# Fitting a minibinder to an acidic, tryptophan-rich surface

A surface that mixes acidic and hydrophobic side chains poses a chemical problem: a binder has to cover the greasy patches without stranding nearby charges away from water or a partner. The site here, on a DUF6527 family protein from Stenotrophomonas, set aspartates and glutamates among tryptophans, leucines and valines, spread over strands and loops.

The target sequence: MRILDSILNAFRRATSYIRGDLKVISMQGDQLPERFRNRHAVLMVDHGEQWSLGLNCPCGCGEVIELLLVEEVDQNWSLHIDQIGRPTLKPSIWKSTGCRSHFWVTNGQIKWCA

The starting design, a 68-residue minibinder: SEEEAKIYFKEKIEEVLKNVKTGEEFEKEIEKLIKNVKSEKDKEIMLDVYYRFYKLIWKNGIKPPGFQ

Co-folded model of the target and the binder:
């Protein structure tokens, strides 16, 4: 890696931090911790396989969202983690109960749907 | 071991999930598989794995990704 590329990534991390982008934090197991920081997306890795991604609902309702990542199951979400640790999720997240929030997670940022 | 059994049932249940569209279909297929499991401990492990998938797919308060 070129030294210039390392410097650019440091600037990207600092900007991302100030903006409040989501950051992926990996943990072992298949159960989310009871509480975790709003800025974190908790990636549960179970026996070397991505199991789920946990988020605090960005609307502020206090609910935890857990999304299945298992590749073999059609009803999953895909997760991409960029060079500075920000998640992109596909497809969107659409709550069927509670606050009924509908949003995309792109490069750690919440993009609200109408 | 218990850990090995969890991995085995996770793989078997993942294969079932490739071929079912509803929670009812999933339940029926698991009922067929569990009849062939001889150990009561292994049955408990299999059902644990089944419930974790069931909750995340059909009972998590999120519209399934295939319906968006």
């Amino acid at each position: 890696m070129r030294i210039l590329d390392s410097i650019l990534n440091a600037f990207r991390r600092a900007t991302s931090y100030i903006r409040g982008d989501l950051k992926v934090i990996s943990m072992q197991g298949d159960q989310l911790p009871e509480r975790f920081r709003n800025r974190h997306a908790v990636l549960m890795v179970d026996h070397g396989e991505q199991w789920s991604l946990g988020l605090n609902c960005p609307c502020g309702c206090g609910e935890v969202i857990e999304l299945l990542l298992v590749e073999e199951v059609d009803q999953n979400w895909s997760l991409h983690i960029d060079q500075i640790g920000r998640p992109t999720l596909k497809p969107s997240i659409w709550k069927s109960t509670g606050c009924r929030s509908h949003f995309w997670v792109t490069n750690g940022q919440i993009k609200w749907c109408a | 071991s218990e850990e090995e059994a969890k991995i085995y049932f996770k793989e078997k249940i993942e294969e079932v999930l490739k071929n079912v569209k509803t929670g009812e279909e999933f339940e029926k297929e698991i009922e067929k598989l569990i009849k062939n499991v001889k150990s009561e401990k292994d049955k408990e492990i299999m059902l644990d794995v089944y419930y974790r998938f069931y909750k995340l797919i059909w009972k998590n308060g999120i519209k399934p990704p295939g319906f968006q």

The binder met the target through helix 1, helix 3 and the loop that followed it. A script chose the edits, each time working from the best design so far, called the reference. All structures and binding outcomes here were computed predictions, with nothing measured at the bench.

## 1. K63L

The K63L design scored below the starting reference. In the binder's loop, both lysine and leucine made a backbone hydrogen bond with target W94 and lay against W94 and S96, so the contacts did not explain the drop.

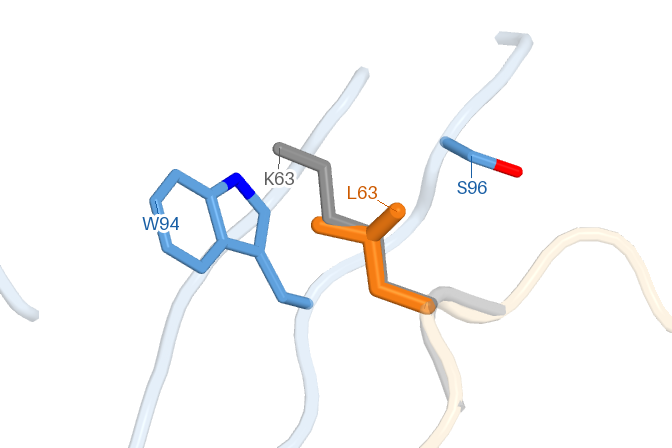
K63L beside target W94 and S96, with the old side chain in gray, the new one in orange and target residues in blue. The close-ups each come from a single predicted structure, whose polar contacts are dashed; some don't hold up in repeat predictions, and the text doesn't count them.

## 2. N60Q+K63L+P64N

N60Q+K63L+P64N was predicted to be highly damaging. Beforehand, N60 on helix 3 had only grazed target E66, and loop residue P64 had lacked a steady partner. The variant could not be placed reliably on the target, leaving no new contacts to interpret.

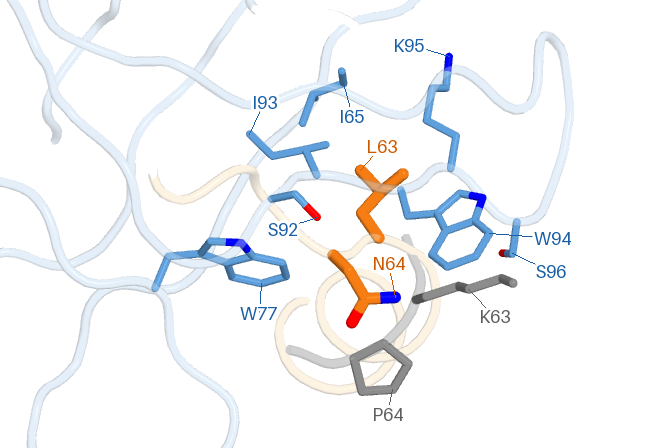
K63L and P64N laid onto the earlier design's pose, near target W77, W94 and S96.

## 3. E14K+N60Q

With E14K+N60Q, the modelled interaction got stronger, and this design became the reference. On helix 1, E14 had held a negative charge close to target E49 and E72. Lysine formed salt bridges with both while still resting against target V70. On helix 3, Q60 reached a hydrogen bond to the backbone of target E66. Turning repulsion into attraction was a plausible source of the gain, though neither edit was tested alone.

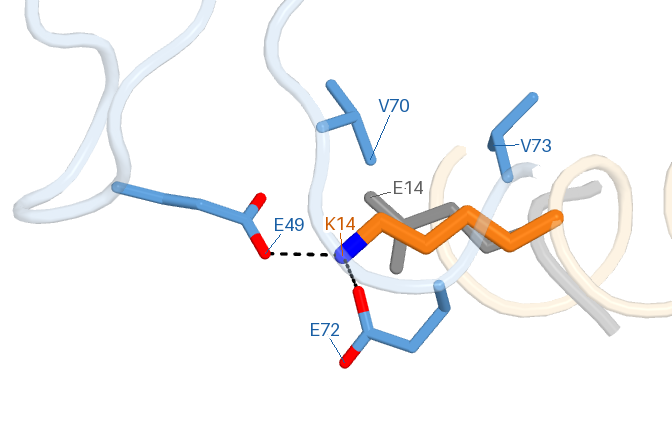
E14K with target E49, V70, E72 and V73.

## 4. I62F

I62F was expected to hurt binding. The loop's isoleucine had nestled against target I65 and W77, and phenylalanine additionally reached L67 and K95. Elsewhere, however, binder F53 lost target V70, and binder K10 traded its salt bridge with E49 for one with D30. The ring may have fitted only by nudging the helices out of place.

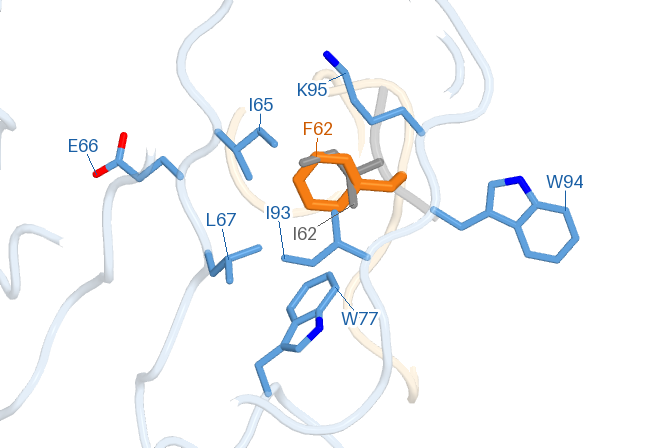
I62F among target I65, L67, W77 and K95.

## 5. F53Y+I62Y

The design carrying F53Y+I62Y scored below the reference. Y62 touched the same target residues as phenylalanine had. On helix 3, Y53 kept target W51 but lost L68 and V70, perhaps because a hydroxyl suited that hydrophobic patch poorly. Either edit could have been responsible.

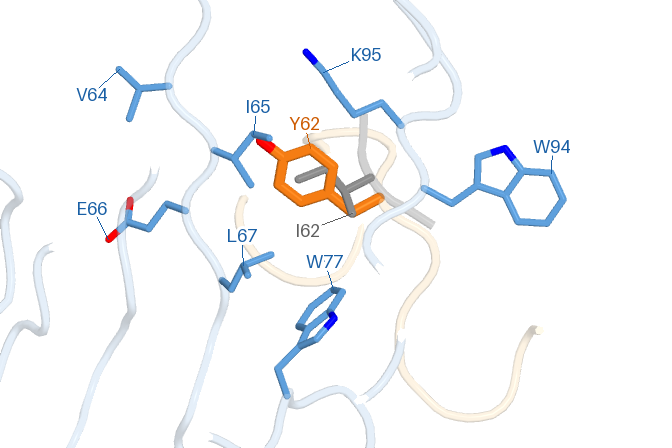
I62Y among target I65, L67, W77 and K95.

## 6. E3D+I7T+K10A

E3D+I7T+K10A was predicted to be about neutral, and the reference stayed as it was. On helix 1, D3 and T7 largely withdrew from target H47, while A10 gave up target W51 and the salt bridges to D46 and E49. New contacts, including a salt bridge from binder R52 to target D46, may have compensated.

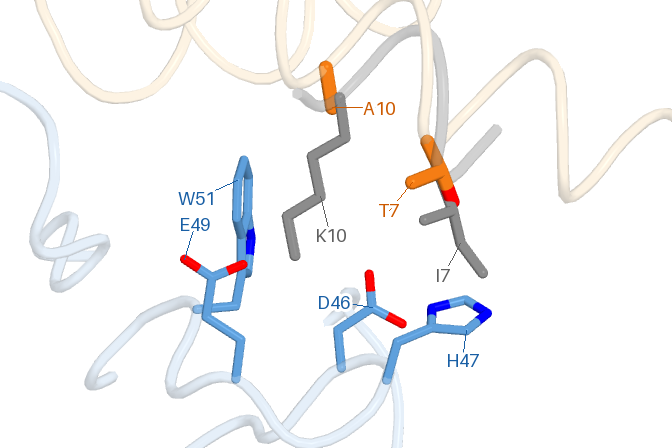
K10A and I7T near target D46, H47, E49 and W51.

## 7. L56Y+P65M

The modelled interaction got much weaker with L56Y+P65M. On helix 3, Y56 retained target E66 and L68 but lost W51. In the loop, P65 had lain against target Q75, N76, W77 and P91, whereas methionine moved to W94 and H102 and hydrogen-bonded to S92 through its backbone. Extra bulk on the helix or the loss of proline's rigidity could have been to blame.

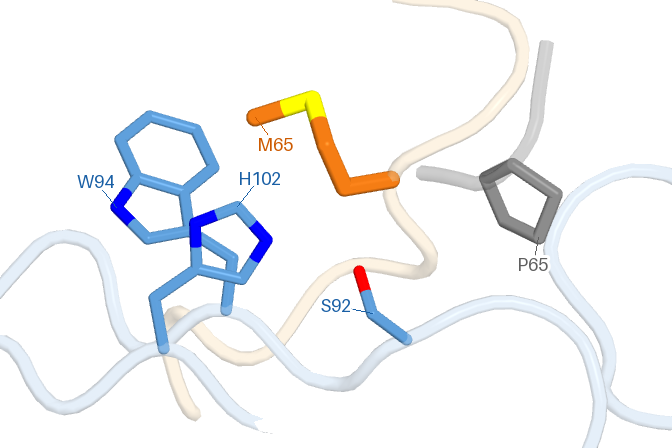
P65M near target S92, W94 and H102, with the old binder laid onto the new pose.

## 8. K6Y+K63L+P64N

K6Y+K63L+P64N was predicted to be beneficial, and all three edits were carried forward. On helix 1, Y6 replaced a salt bridge to target D30 with hydrogen bonds to D30 and D46, and leaned on D46 and H47. Unlike the proline before it, N64 hydrogen-bonded to the backbone of target N76 and settled against W77 and P91. Its neighbor P65 shifted toward target S92, and L63 kept lysine's contacts.

Because K63L alone had scored lower, Y6 and N64 were the likelier contributors. Context seemed to matter, though: the same loop edits had fared badly in design 2, which lacked Y6 and K14.

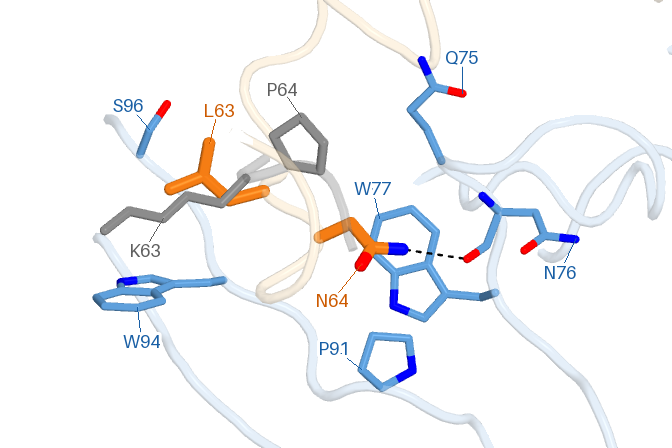
K63L and P64N with target N76, W77, P91, W94 and S96.

## 9. L56V+Q60L+P65S

L56V+Q60L+P65S scored far below the new reference. The shorter V56 no longer reached target W51, and L60 could not make glutamine's hydrogen bond to the target E66 backbone. S65 hydrogen-bonded to target S92 but gave up proline's packing on P91. Each edit removed something, so the cost could not be assigned to one.

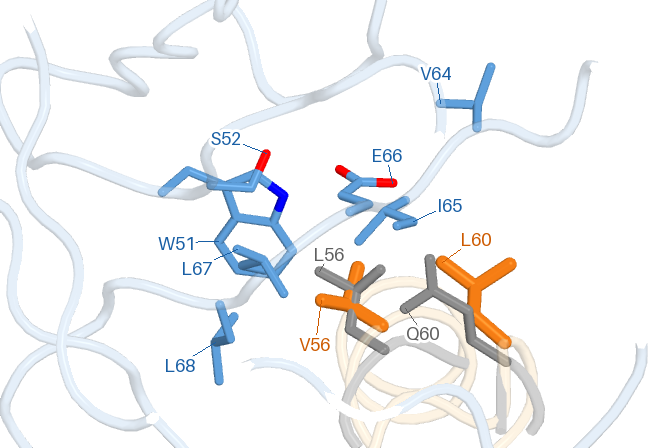
L56V and Q60L near target W51, E66 and L68.

## 10. F53L

On its own, F53L was predicted to be strongly deleterious. Phenylalanine had spanned target W51, L68 and V70, but leucine fell short of V70. Helix 1 was affected too, with binder Y6 losing target D46. Since tyrosine had also covered less of this patch, it appeared to favor a large ring without a polar tip.

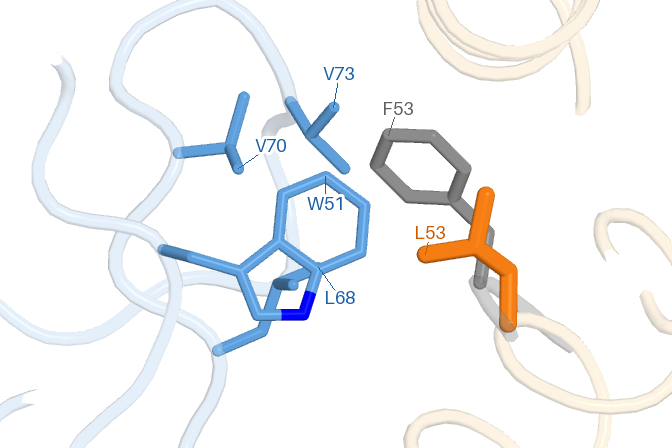
F53L with target W51, L68, V70 and V73.

## 11. L56E

L56E made the modelled interaction much weaker. Glutamate still touched target E66 and L68, but it lost W51 and brought a negative charge beside E66. Repulsion probably added to the cost of poorer hydrophobic packing. Tyrosine and valine at this position had lost W51 as well, suggesting that leucine's shape mattered.

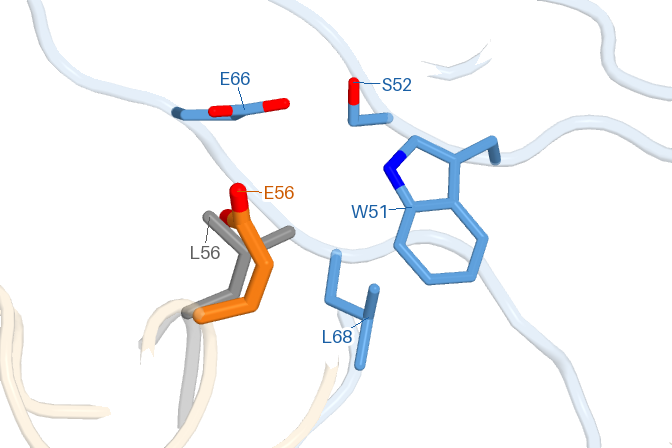
L56E beside target W51, S52, E66 and L68.

## 12. G66N

G66N was expected to help, and it joined the reference. The loop's glycine had made no lasting contact, whereas asparagine rested against target P91. That contact may explain the gain, though replacing a flexible glycine could also have steadied the loop.

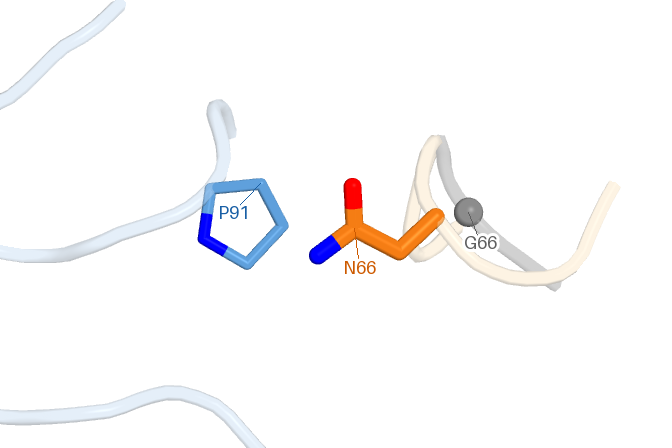
G66N next to target P91.

## 13. Y6R

The Y6R design scored below the reference. Arginine might seem a natural partner for target D30 and D46, yet it found no stable contact, and tyrosine's hydrogen bonds and packing against D46 and H47 disappeared. A hydroxyl held on a rigid ring apparently suited this spot better than a flexible positive charge.

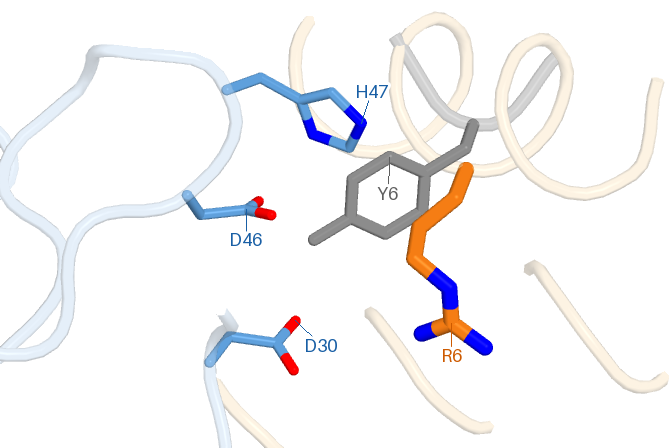
Y6R near target D30, D46 and H47.

## 14. Y6G+K10I

Y6G+K10I was predicted to be severely damaging. The edits removed side chains that had engaged target D30, D46, H47, E49 and W51, and glycine may also have loosened helix 1. No dependable bound arrangement emerged, so these explanations remained tentative.

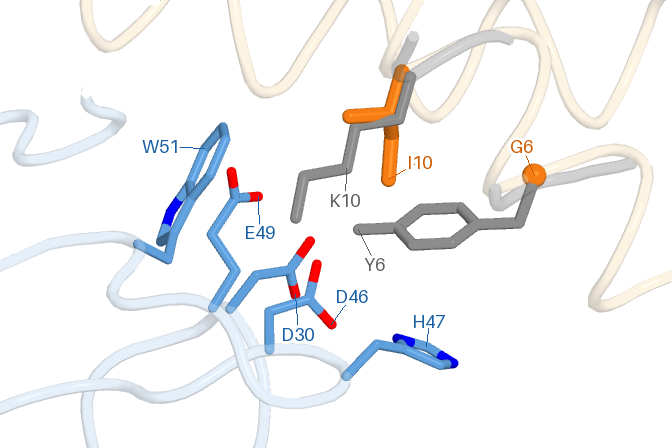
K10I and Y6G laid onto the earlier design's pose, near target D30, D46, H47, E49 and W51.

## 15. E3K+N64V

With E3K+N64V, the modelled interaction got weaker. K3 touched target H47 without glutamate's hydrogen bond. V64 lay against target Q75 and W77 but could not reproduce asparagine's hydrogen bonds to the Q75 and N76 backbone, and binder N66 lost target P91. The missing polar contacts at either end of the interface could have accounted for the result.

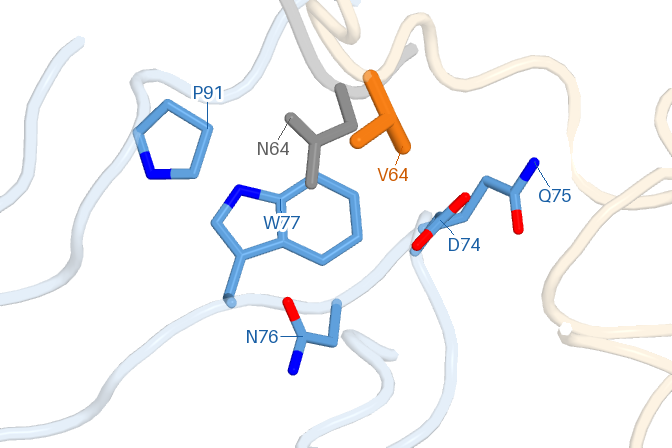
N64V with target Q75, N76, W77 and P91.

## 16. L17V+V20I+N66F

L17V+V20I+N66F was expected to hurt. V17 on helix 1 still met target V73 and F66 still met P91, while loop residue I20 lost only a glancing contact with Q75. The cost may have been indirect, as binder F53 lost target L68 and binder N64 lost its hydrogen bond to Q75.

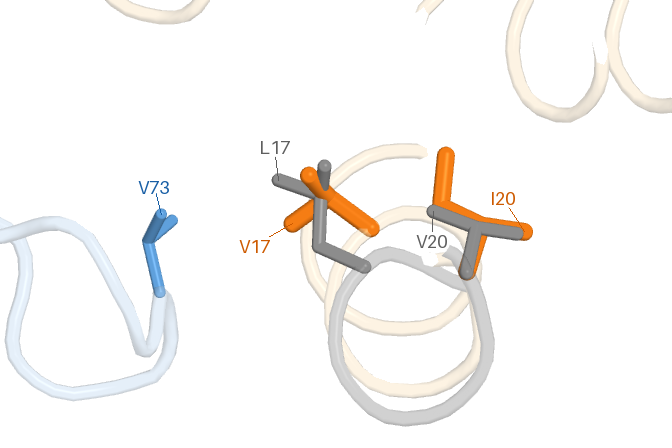
L17V and V20I with target V73.

## 17. L63F+N66I

The L63F+N66I design scored below the reference. F63 kept its backbone hydrogen bond and packing with target W94 but lost S96, and I66 stayed on target P91. As in design 16, a hydrophobic replacement for N66 coincided with binder N64 losing its bond to target Q75, hinting that asparagine helped position the loop.

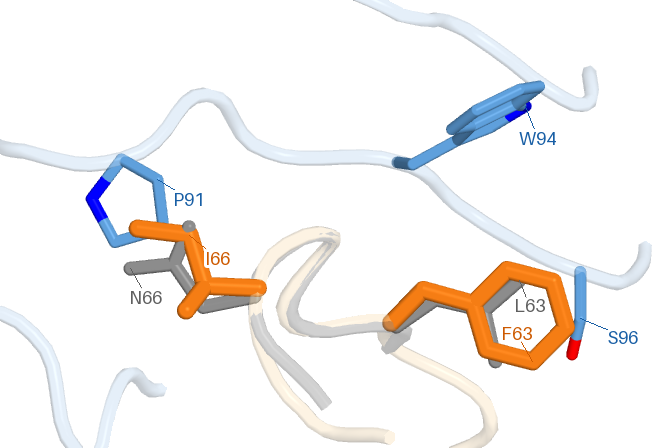
L63F and N66I beside target P91, W94 and S96.

## What this target wants from a binder

Design 12 was the best overall. It carried K6Y+E14K+N60Q+K63L+P64N+G66N and scored far above the start, with a confidently predicted interface.

Its sequence: SEEEAYIYFKEKIKEVLKNVKTGEEFEKEIEKLIKNVKSEKDKEIMLDVYYRFYKLIWKQGILNPNFQ

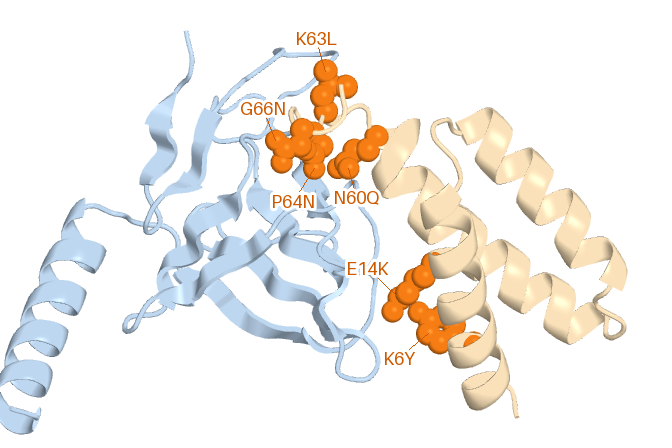
The whole final complex, with the target in pale blue, the binder in pale orange and side chains that differ from the start as orange spheres.

At the center, the predictions favored a closely fitted hydrophobic pair on helix 3: binder F53 across target W51, L68 and V70, with binder L56 alongside. Shrinking the first or making the second acidic carried the largest predicted costs of any single edit.

On helix 1, they favored tyrosine at position 6, hydrogen-bonding to target D30 and D46, and lysine at 14, facing target E49 and E72, although the lysine was never tested alone. Charge was not the whole answer, since arginine at 6 scored lower and one design shed K10's salt bridges with little predicted change.

From the end of helix 3 into the loop, the favored design used binder Q60 and N64 to hydrogen-bond to the target's backbone, with P65 and N66 against target P91. The backbones of binder G61 and L63 paired with target S96 and W94. The predictions argued against aromatic rings in place of binder I62 and, less certainly because those edits came in groups, against hydrophobic replacements for the amides at 60, 64 and 66.